# Nanobody variants against a YHS domain-containing protein

The target is a YHS domain-containing protein from Alphaproteobacteria; the sequence here may be just one domain of it.

Target sequence: MLNLALVFAVLSGVAMAGDQYVDREGRPVGGYDVVSYHTEEMPLEGLDSITAEYNGATWYFATEANRDLFVASPDVYAPAYDGHCAYALAHDRKVRTDPLAYQVVDGVLYMNFSANIQRSWEEDIPGYTERSEAHWPDHEPEPAARPSRWF

Starting nanobody sequence: EVQLVESGGGLVQPGRSLTLSCAASGFINLNDILGWYRQAPGKQRELVAAIQDGKTVYADSVKGRFTISRDNAKNSIYLQMNSLRPEDTALYYCAISKRDDLGSLSPSNFDYWGQGTQVTVSS

Folding the sequences together gives this model.
Amino acid sequence: MLNLALVFAVLSGVAMAGDQYVDREGRPVGGYDVVSYHTEEMPLEGLDSITAEYNGATWYFATEANRDLFVASPDVYAPAYDGHCAYALAHDRKVRTDPLAYQVVDGVLYMNFSANIQRSWEEDIPGYTERSEAHWPDHEPEPAARPSRWF
Amino acid sequence: EVQLVESGGGLVQPGRSLTLSCAASGFINLNDILGWYRQAPGKQRELVAAIQDGKTVYADSVKGRFTISRDNAKNSIYLQMNSLRPEDTALYYCAISKRDDLGSLSPSNFDYWGQGTQVTVSS
Repeated sequence: MLNLALVFAVLSGVAMAGDQYVDREGRPVGGYDVVSYHTEEMPLEGLDSITAEYNGATWYFATEANRDLFVASPDVYAPAYDGHCAYALAHDRKVRTDPLAYQVVDGVLYMNFSANIQRSWEEDIPGYTERSEAHWPDHEPEPAARPSRWF
Repeated sequence: EVQLVESGGGLVQPGRSLTLSCAASGFINLNDILGWYRQAPGKQRELVAAIQDGKTVYADSVKGRFTISRDNAKNSIYLQMNSLRPEDTALYYCAISKRDDLGSLSPSNFDYWGQGTQVTVSS
């Protein structure tokens, strides 16, 4: 039997000290199916009826097959840096992302702040990745970046 | 360290246009928040427009008349002011926030400021 406090936390729908970046609606990766980033040319929108809990957030999937793949191996599909901007981490910042500014590199999903930032990142992916890996341990325990209310 | 210098202010008649420029002398990132603020005599400094990576926000009083833009190659921010009115008379400042996620666009959240350029709209 789950604790009553744990049940309340699950039902409140508030980001519960989780490290995962979520948008203004509380959705990781903008509510896209995270597995589909790896398998499709464009990510697929997730459905409210097909979900899983991971890293303090509710994840949404286009198919039950994709949900089951994620649940079996979430680390394989989840974005690097808890869904924070890879380029910004190379510059020692924990920053929000655009769910459509991304690239899968050697099986790892990297996300970026914008299409413009994505293009800058793509100019030296290995160099930026070396730097972001070096910075991530210091940023990992910090609260997730907040979604924008202005832009 | 960033230094900002505004230019392009002046005396113009109502209905005319001006372009303000702000040259930055330090590094600014695409995700930095850049803004134009103005202060009329006896009033508080107020937001005119802000831009972050091509996305913009405007004060209601200037929507449709003013356009903020950024030229990354020239490290400059611009404010195109069309259909100027006497109530647009103010000292105009450009500002940059290195915080890429702000709770408000109040002046206190901006780290670097220029000295301002005067715009006077008078018949």

The target's site combines helical residues, including Tyr87, Ala88, His91, Asn116 and Ile117, with loop residues such as Arg93, Val95, Arg96, Phe113, Ser114, Trp150 and Phe151. All structures and binding outcomes below come from computation, not measurement.

Numbering runs sequentially along each chain rather than following an antibody scheme. Substitutions are always in the nanobody, and each mutant is compared with the parent sequence, meaning the best design so far.

## The three binding loops

Q: What does p.Asp100Val do in CDR3?

A: It is predicted to impair binding and is not kept. Asp100 rests against the target's Val95 and makes a backbone hydrogen bond to Arg96. The mutant cannot be placed reliably on the target, so its contacts offer no explanation.

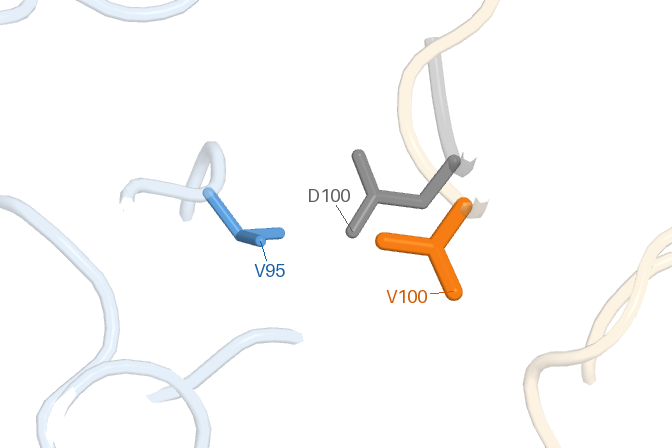
Close-up of p.Asp100Val, with the old side chain in gray, the new one in orange and the target's Val95 in blue. These views use one predicted model apiece and draw its polar contacts as dashes; the text counts only contacts that most of the models share.

Q: How does p.Asn31Leu + p.Gly54Glu + p.Asp100Val fare across all three loops?

A: Predicted affinity rises sharply, and this mutant becomes the parent sequence. Where Asn31 meets only the target's Phe113, Leu31 also reaches Tyr87, Ala88 and Ile117. Unlike glycine, Glu54 touches target Asn116, while Val100 lies against target Arg93 and Val95. Leucine plausibly fills a hydrophobic patch, but no single substitution can take the credit.

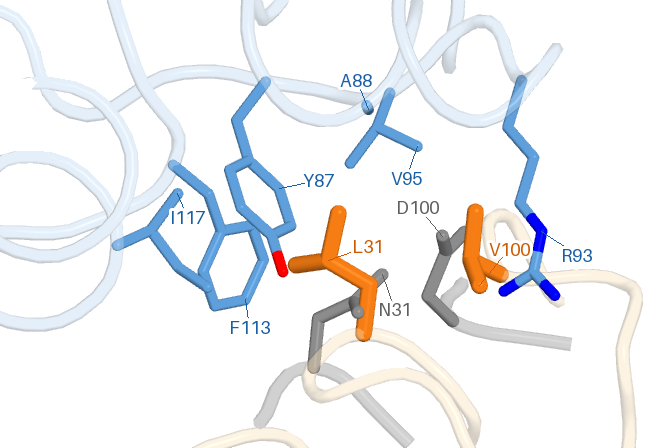
The substitutions p.Asn31Leu + p.Asp100Val beside target Tyr87, Ala88, Arg93, Val95, Phe113 and Ile117.

Q: What follows from p.Leu31Asp + p.Asp32Trp in CDR1?

A: A large predicted loss. In the parent sequence, Leu31 occupies the hydrophobic patch and Asp32 forms a salt bridge with target Arg93. The mutant has no dependable modelled position; burying a charge and removing the bridge could both contribute.

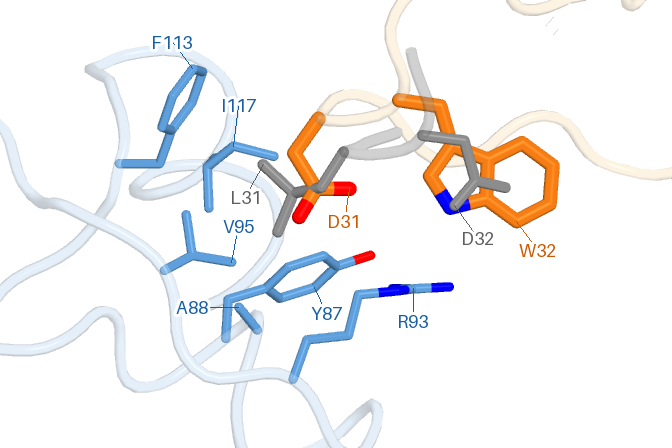
The substitutions p.Leu31Asp + p.Asp32Trp near target Tyr87, Arg93, Phe113 and Ile117.

Q: What about p.Asp32Tyr alone?

A: This mutant is a poorer predicted binder. The salt bridge to target Arg93 gives way to a glancing contact, and the binder's Asn29 and Leu31 lose target His91 and Tyr87, respectively. An acid seems to suit the arginine better than a neutral ring does.

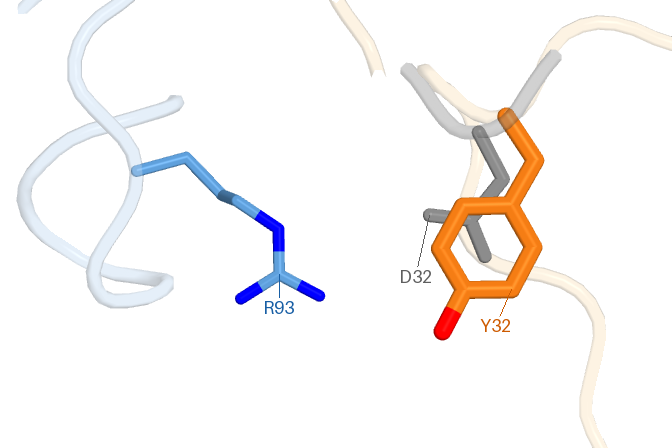
The substitution p.Asp32Tyr beside target Arg93.

## CDR2 and the surface around the target's Phe113

Q: How does p.Glu54Tyr compare?

A: Predicted affinity is about the same, so Glu54 stays. Either side chain lies against target Asn116, while other contacts come and go. That contact apparently does not require a negative charge.

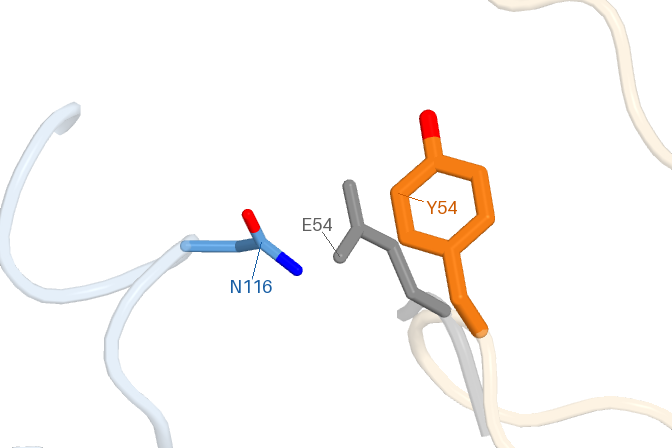
The substitution p.Glu54Tyr beside target Asn116.

Q: What is the effect of p.Gln52Leu + p.Lys55Ser?

A: The pair is predicted to improve binding, and both enter the parent sequence. Leu52 gives up glutamine's hydrogen bond to target Arg96 but still meets Phe113 and Phe151. Of these two rings, both touched by Lys55, Ser55 keeps only Phe151. The binder's Leu31 also gains a backbone hydrogen bond to target Arg93 and contact with Val95. A nonpolar residue at 52 may suit the rings, though neither substitution is tested alone.

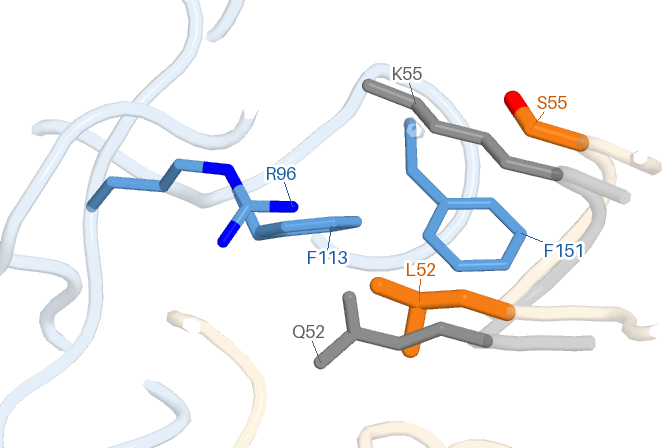
The substitutions p.Gln52Leu + p.Lys55Ser with target Arg96, Phe113 and Phe151.

Q: What happens with p.Asp53Gly + p.Leu102Ile, in CDR2 and CDR3?

A: Predicted affinity falls steeply. Asp53 hydrogen-bonds to target Ser114 and Asn116 and leans on Phe113, whereas glycine merely grazes that ring. Either residue at 102 only brushes target Arg146 and Trp150, so the missing hydrogen bonds are the likelier cause.

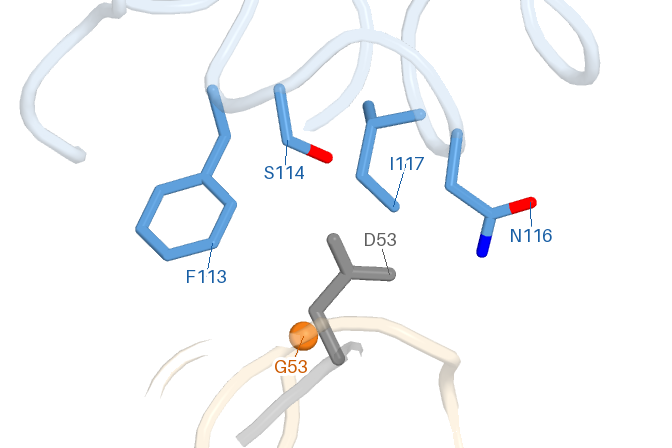
The substitution p.Asp53Gly with target Phe113, Ser114, Asn116 and Ile117.

## Nonpolar side chains in CDR1 and CDR3

Q: Does p.Leu31Ile change the prediction?

A: Hardly: predicted binding is comparable, and leucine stays. Isoleucine retains target Ala88, Phe113 and Ile117 and the backbone bond to Arg93, trading contact with Val95 for Arg93. The patch seems to accept either aliphatic shape.

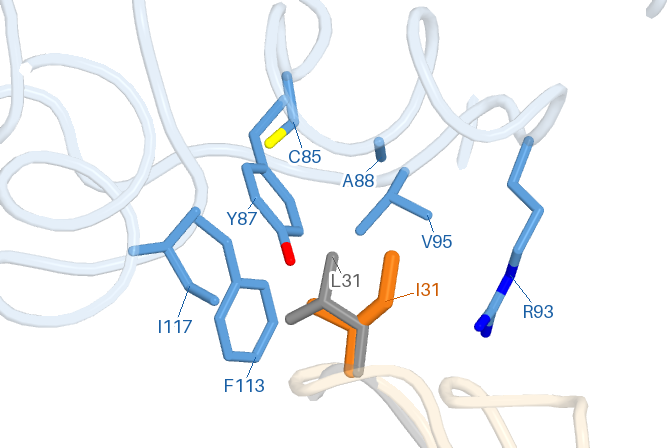
The substitution p.Leu31Ile among target Ala88, Arg93, Val95, Phe113 and Ile117.

Q: And p.Leu31Phe?

A: This is a much poorer predicted binder. The ring adds contacts with target Cys85 and Tyr87, but the backbone bond to Arg93 disappears, and the binder's Asp53 no longer nestles against target Asn116. The larger side chain probably displaces the loop, so touching more residues need not mean fitting better.

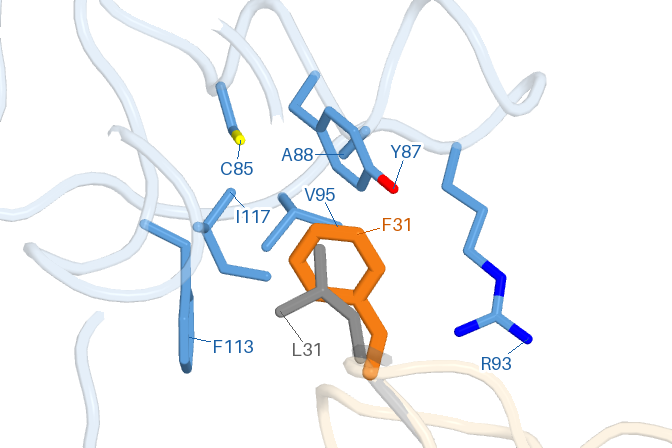
The substitution p.Leu31Phe among target Cys85, Tyr87, Arg93, Phe113 and Ile117.

Q: What does p.Ile33Leu do, further along CDR1?

A: Predicted affinity is lower. Both isomers sit against target Phe151, so the contacts do not explain the difference. Isoleucine's branching near the backbone may support the local shape better.

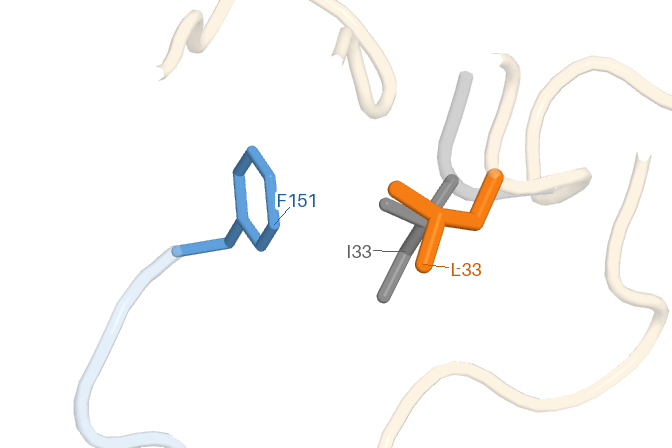
The substitution p.Ile33Leu beside target Phe151.

Q: How does p.Val100Ile fare in CDR3?

A: Predicted binding is essentially unchanged, and valine remains. Isoleucine keeps target Val95 and reaches Phe113, but lacks valine's backbone hydrogen bond to Arg96. These changes may offset each other.

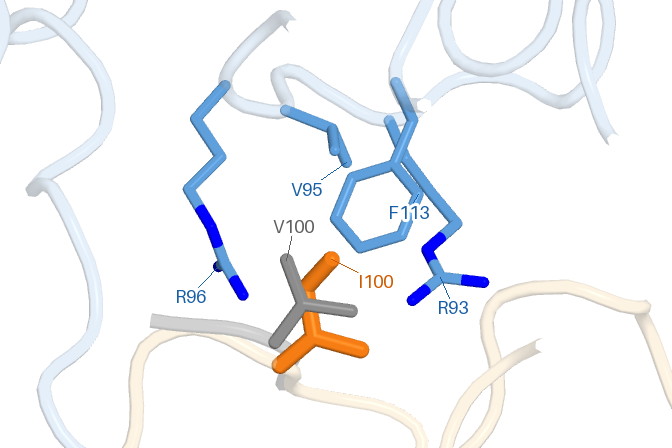
The substitution p.Val100Ile with target Arg93, Val95, Arg96 and Phe113.

## CDR2 and its neighbouring loops

Q: What comes of p.Leu31Phe + p.Ile51Val + p.Glu54Pro?

A: Predicted affinity is far lower. Phe31 again lacks the backbone bond to target Arg93, Val51 loses isoleucine's faint touch on Phe151, and Pro54 meets Ser114 instead of Asn116. The binder's Ile33 and Val57 also come away from target Phe151. Since p.Leu31Phe alone gives a large predicted loss, the other two cannot be judged.

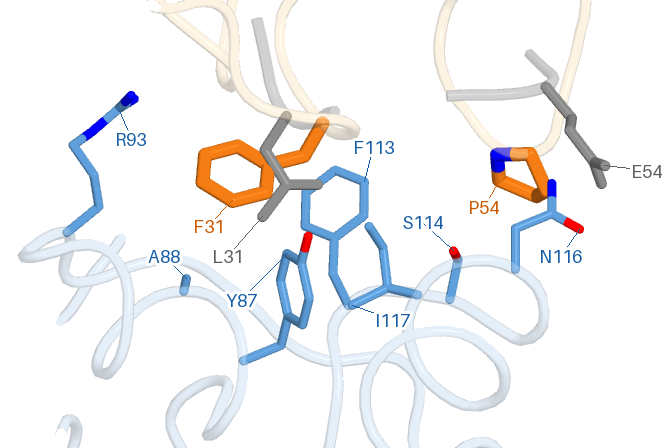
The substitutions p.Leu31Phe + p.Glu54Pro near target Tyr87, Arg93, Phe113, Ser114 and Asn116.

Q: How does p.Asp53Thr compare?

A: It is predicted to impair binding. Threonine touches target Phe113 and Ile117 but makes neither of aspartate's hydrogen bonds to Ser114 and Asn116. Its hydroxyl appears unable to stand in for the carboxylate.

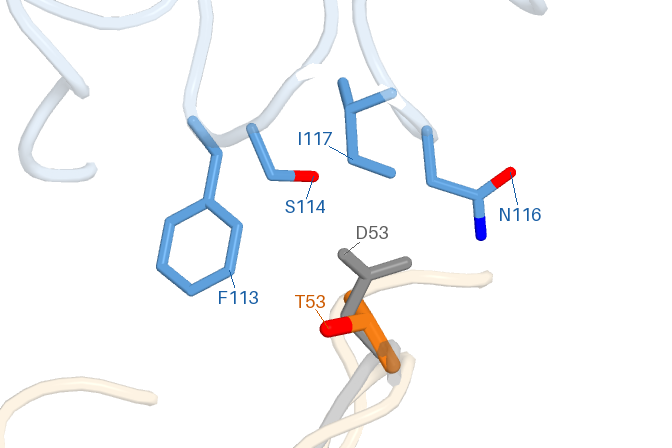
The substitution p.Asp53Thr with target Phe113, Ser114, Asn116 and Ile117.

Q: What about p.Asp53Leu + p.Thr56Phe + p.Lys98Glu?

A: The result is a large predicted loss. In the parent sequence, Asp53 bonds to target Ser114 and Asn116, Thr56 skims Phe151, and Lys98 in CDR3 makes a backbone hydrogen bond to Arg93. No reliable arrangement emerges for the mutant. Leucine's side chain cannot form aspartate's bonds, which may be part of the reason.

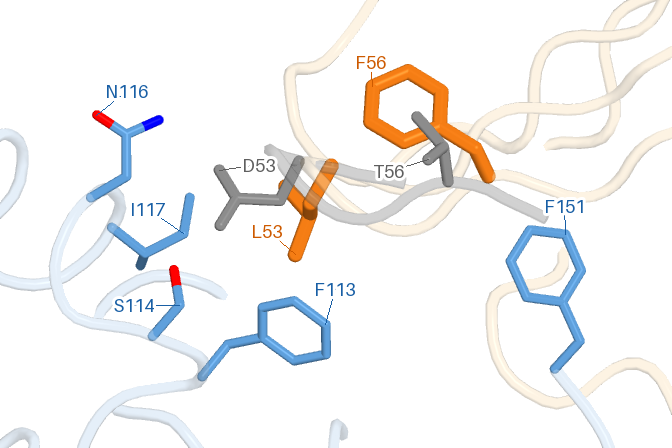
The substitutions p.Asp53Leu + p.Thr56Phe near target Phe113, Ser114, Asn116 and Phe151.

Q: What is the effect of p.Asp32Glu + p.Leu52Asp + p.Val100Ile?

A: Predicted affinity falls sharply. Glu32 keeps the charge but loses the salt bridge to target Arg93, and Asp52 keeps Phe151 but loses Phe113. Ile100 meets target Val95 and Phe113, as it does when tolerated alone. That points to the longer acid at 32, the charge beside aromatic rings at 52, or both.

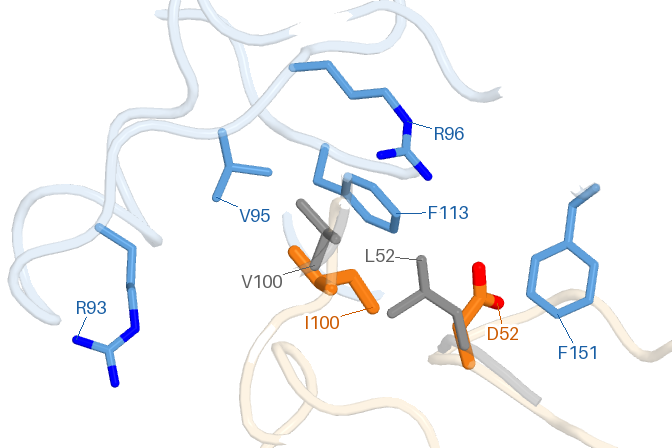
The substitutions p.Leu52Asp + p.Val100Ile with target Arg93, Val95, Arg96, Phe113 and Phe151.

## Around the target's Arg93 and Phe151

Q: How does p.Asn29Ile + p.Leu31Phe fare in CDR1?

A: The mutant is a poorer predicted binder. Ile29 settles against target His91 and Arg93, which asparagine only brushes, while Phe31 once more lacks the backbone bond to Arg93. The predicted loss is smaller than with p.Leu31Phe alone, so Ile29 may partly compensate.

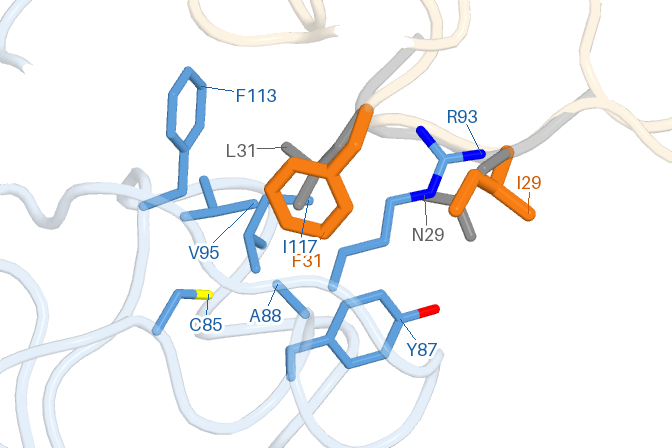
The substitutions p.Asn29Ile + p.Leu31Phe near target Cys85, Tyr87, Arg93 and Phe113.

Q: What does p.Ala50Leu do in CDR2?

A: It brings a predicted gain and joins the parent sequence. Alanine scarcely reaches target Phe151, whereas leucine lies against it. Better nonpolar cover for the ring probably outweighs what is lost elsewhere: Leu31's contact with target Val95 and Gly103's backbone hydrogen bond to target Trp150.

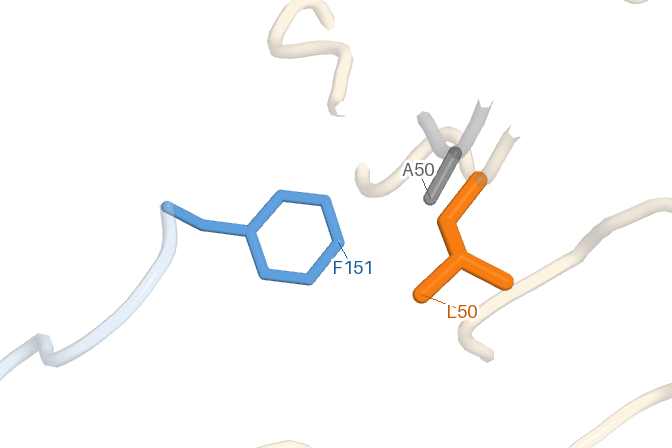
The substitution p.Ala50Leu beside target Phe151.

Q: What does p.Lys98Arg do in CDR3?

A: Predicted affinity holds about level, and lysine stays. Both residues hydrogen-bond to target Arg93 through their backbone, which may be why exchanging these basic side chains matters little.

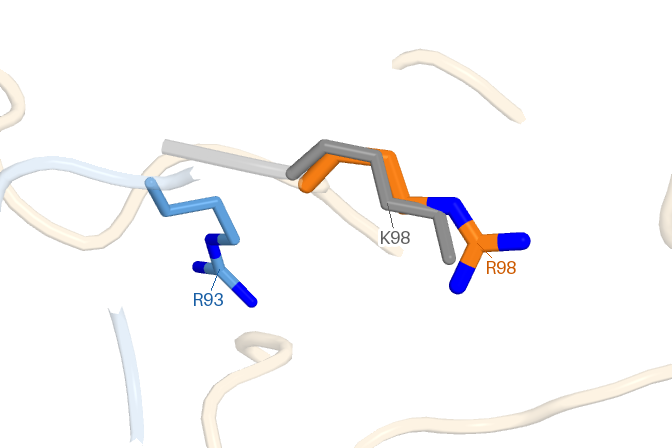
The substitution p.Lys98Arg beside target Arg93.

## The whole interface

The best design carries p.Asn31Leu + p.Ala50Leu + p.Gln52Leu + p.Gly54Glu + p.Lys55Ser + p.Asp100Val. It is a far better predicted binder than the starting nanobody, and its interface is modelled with confidence.

Final sequence: EVQLVESGGGLVQPGRSLTLSCAASGFINLLDILGWYRQAPGKQRELVALILDESTVYADSVKGRFTISRDNAKNSIYLQMNSLRPEDTALYYCAISKRVDLGSLSPSNFDYWGQGTQVTVSS

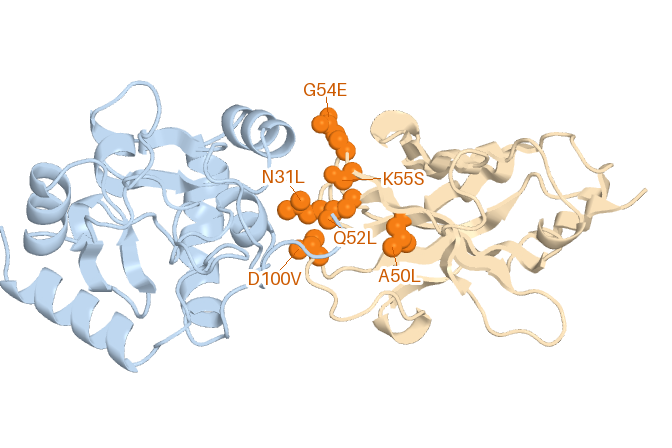
The whole final complex, with the target in pale blue, the binder in pale orange and side chains that differ from the start as orange spheres.

## What this target wants from a binder

In CDR1, the predictions favor leucine or isoleucine at 31, facing target Ala88, Phe113 and Ile117 while the backbone bonds to Arg93. They also favor aspartate at 32, paired with that arginine.

Around target Phe151, they favor a largely aliphatic cluster: isoleucine over leucine at 33, leucine over alanine at 50, and Leu52, whose benefit is seen only together with Ser55. Nearby, Asp53 supplies hydrogen bonds to target Ser114 and Asn116.

There is more latitude at binder positions 54 (glutamate or tyrosine), 98 (lysine or arginine) and 100 (valine or isoleucine), although Val100 on its own is a predicted loss in the starting nanobody.

The predictions disfavor phenylalanine at 31, tyrosine at 32 and every tested replacement of Asp53. Acids at the hydrophobic positions 31 and 52 also look best avoided, though that evidence comes only from combined substitutions.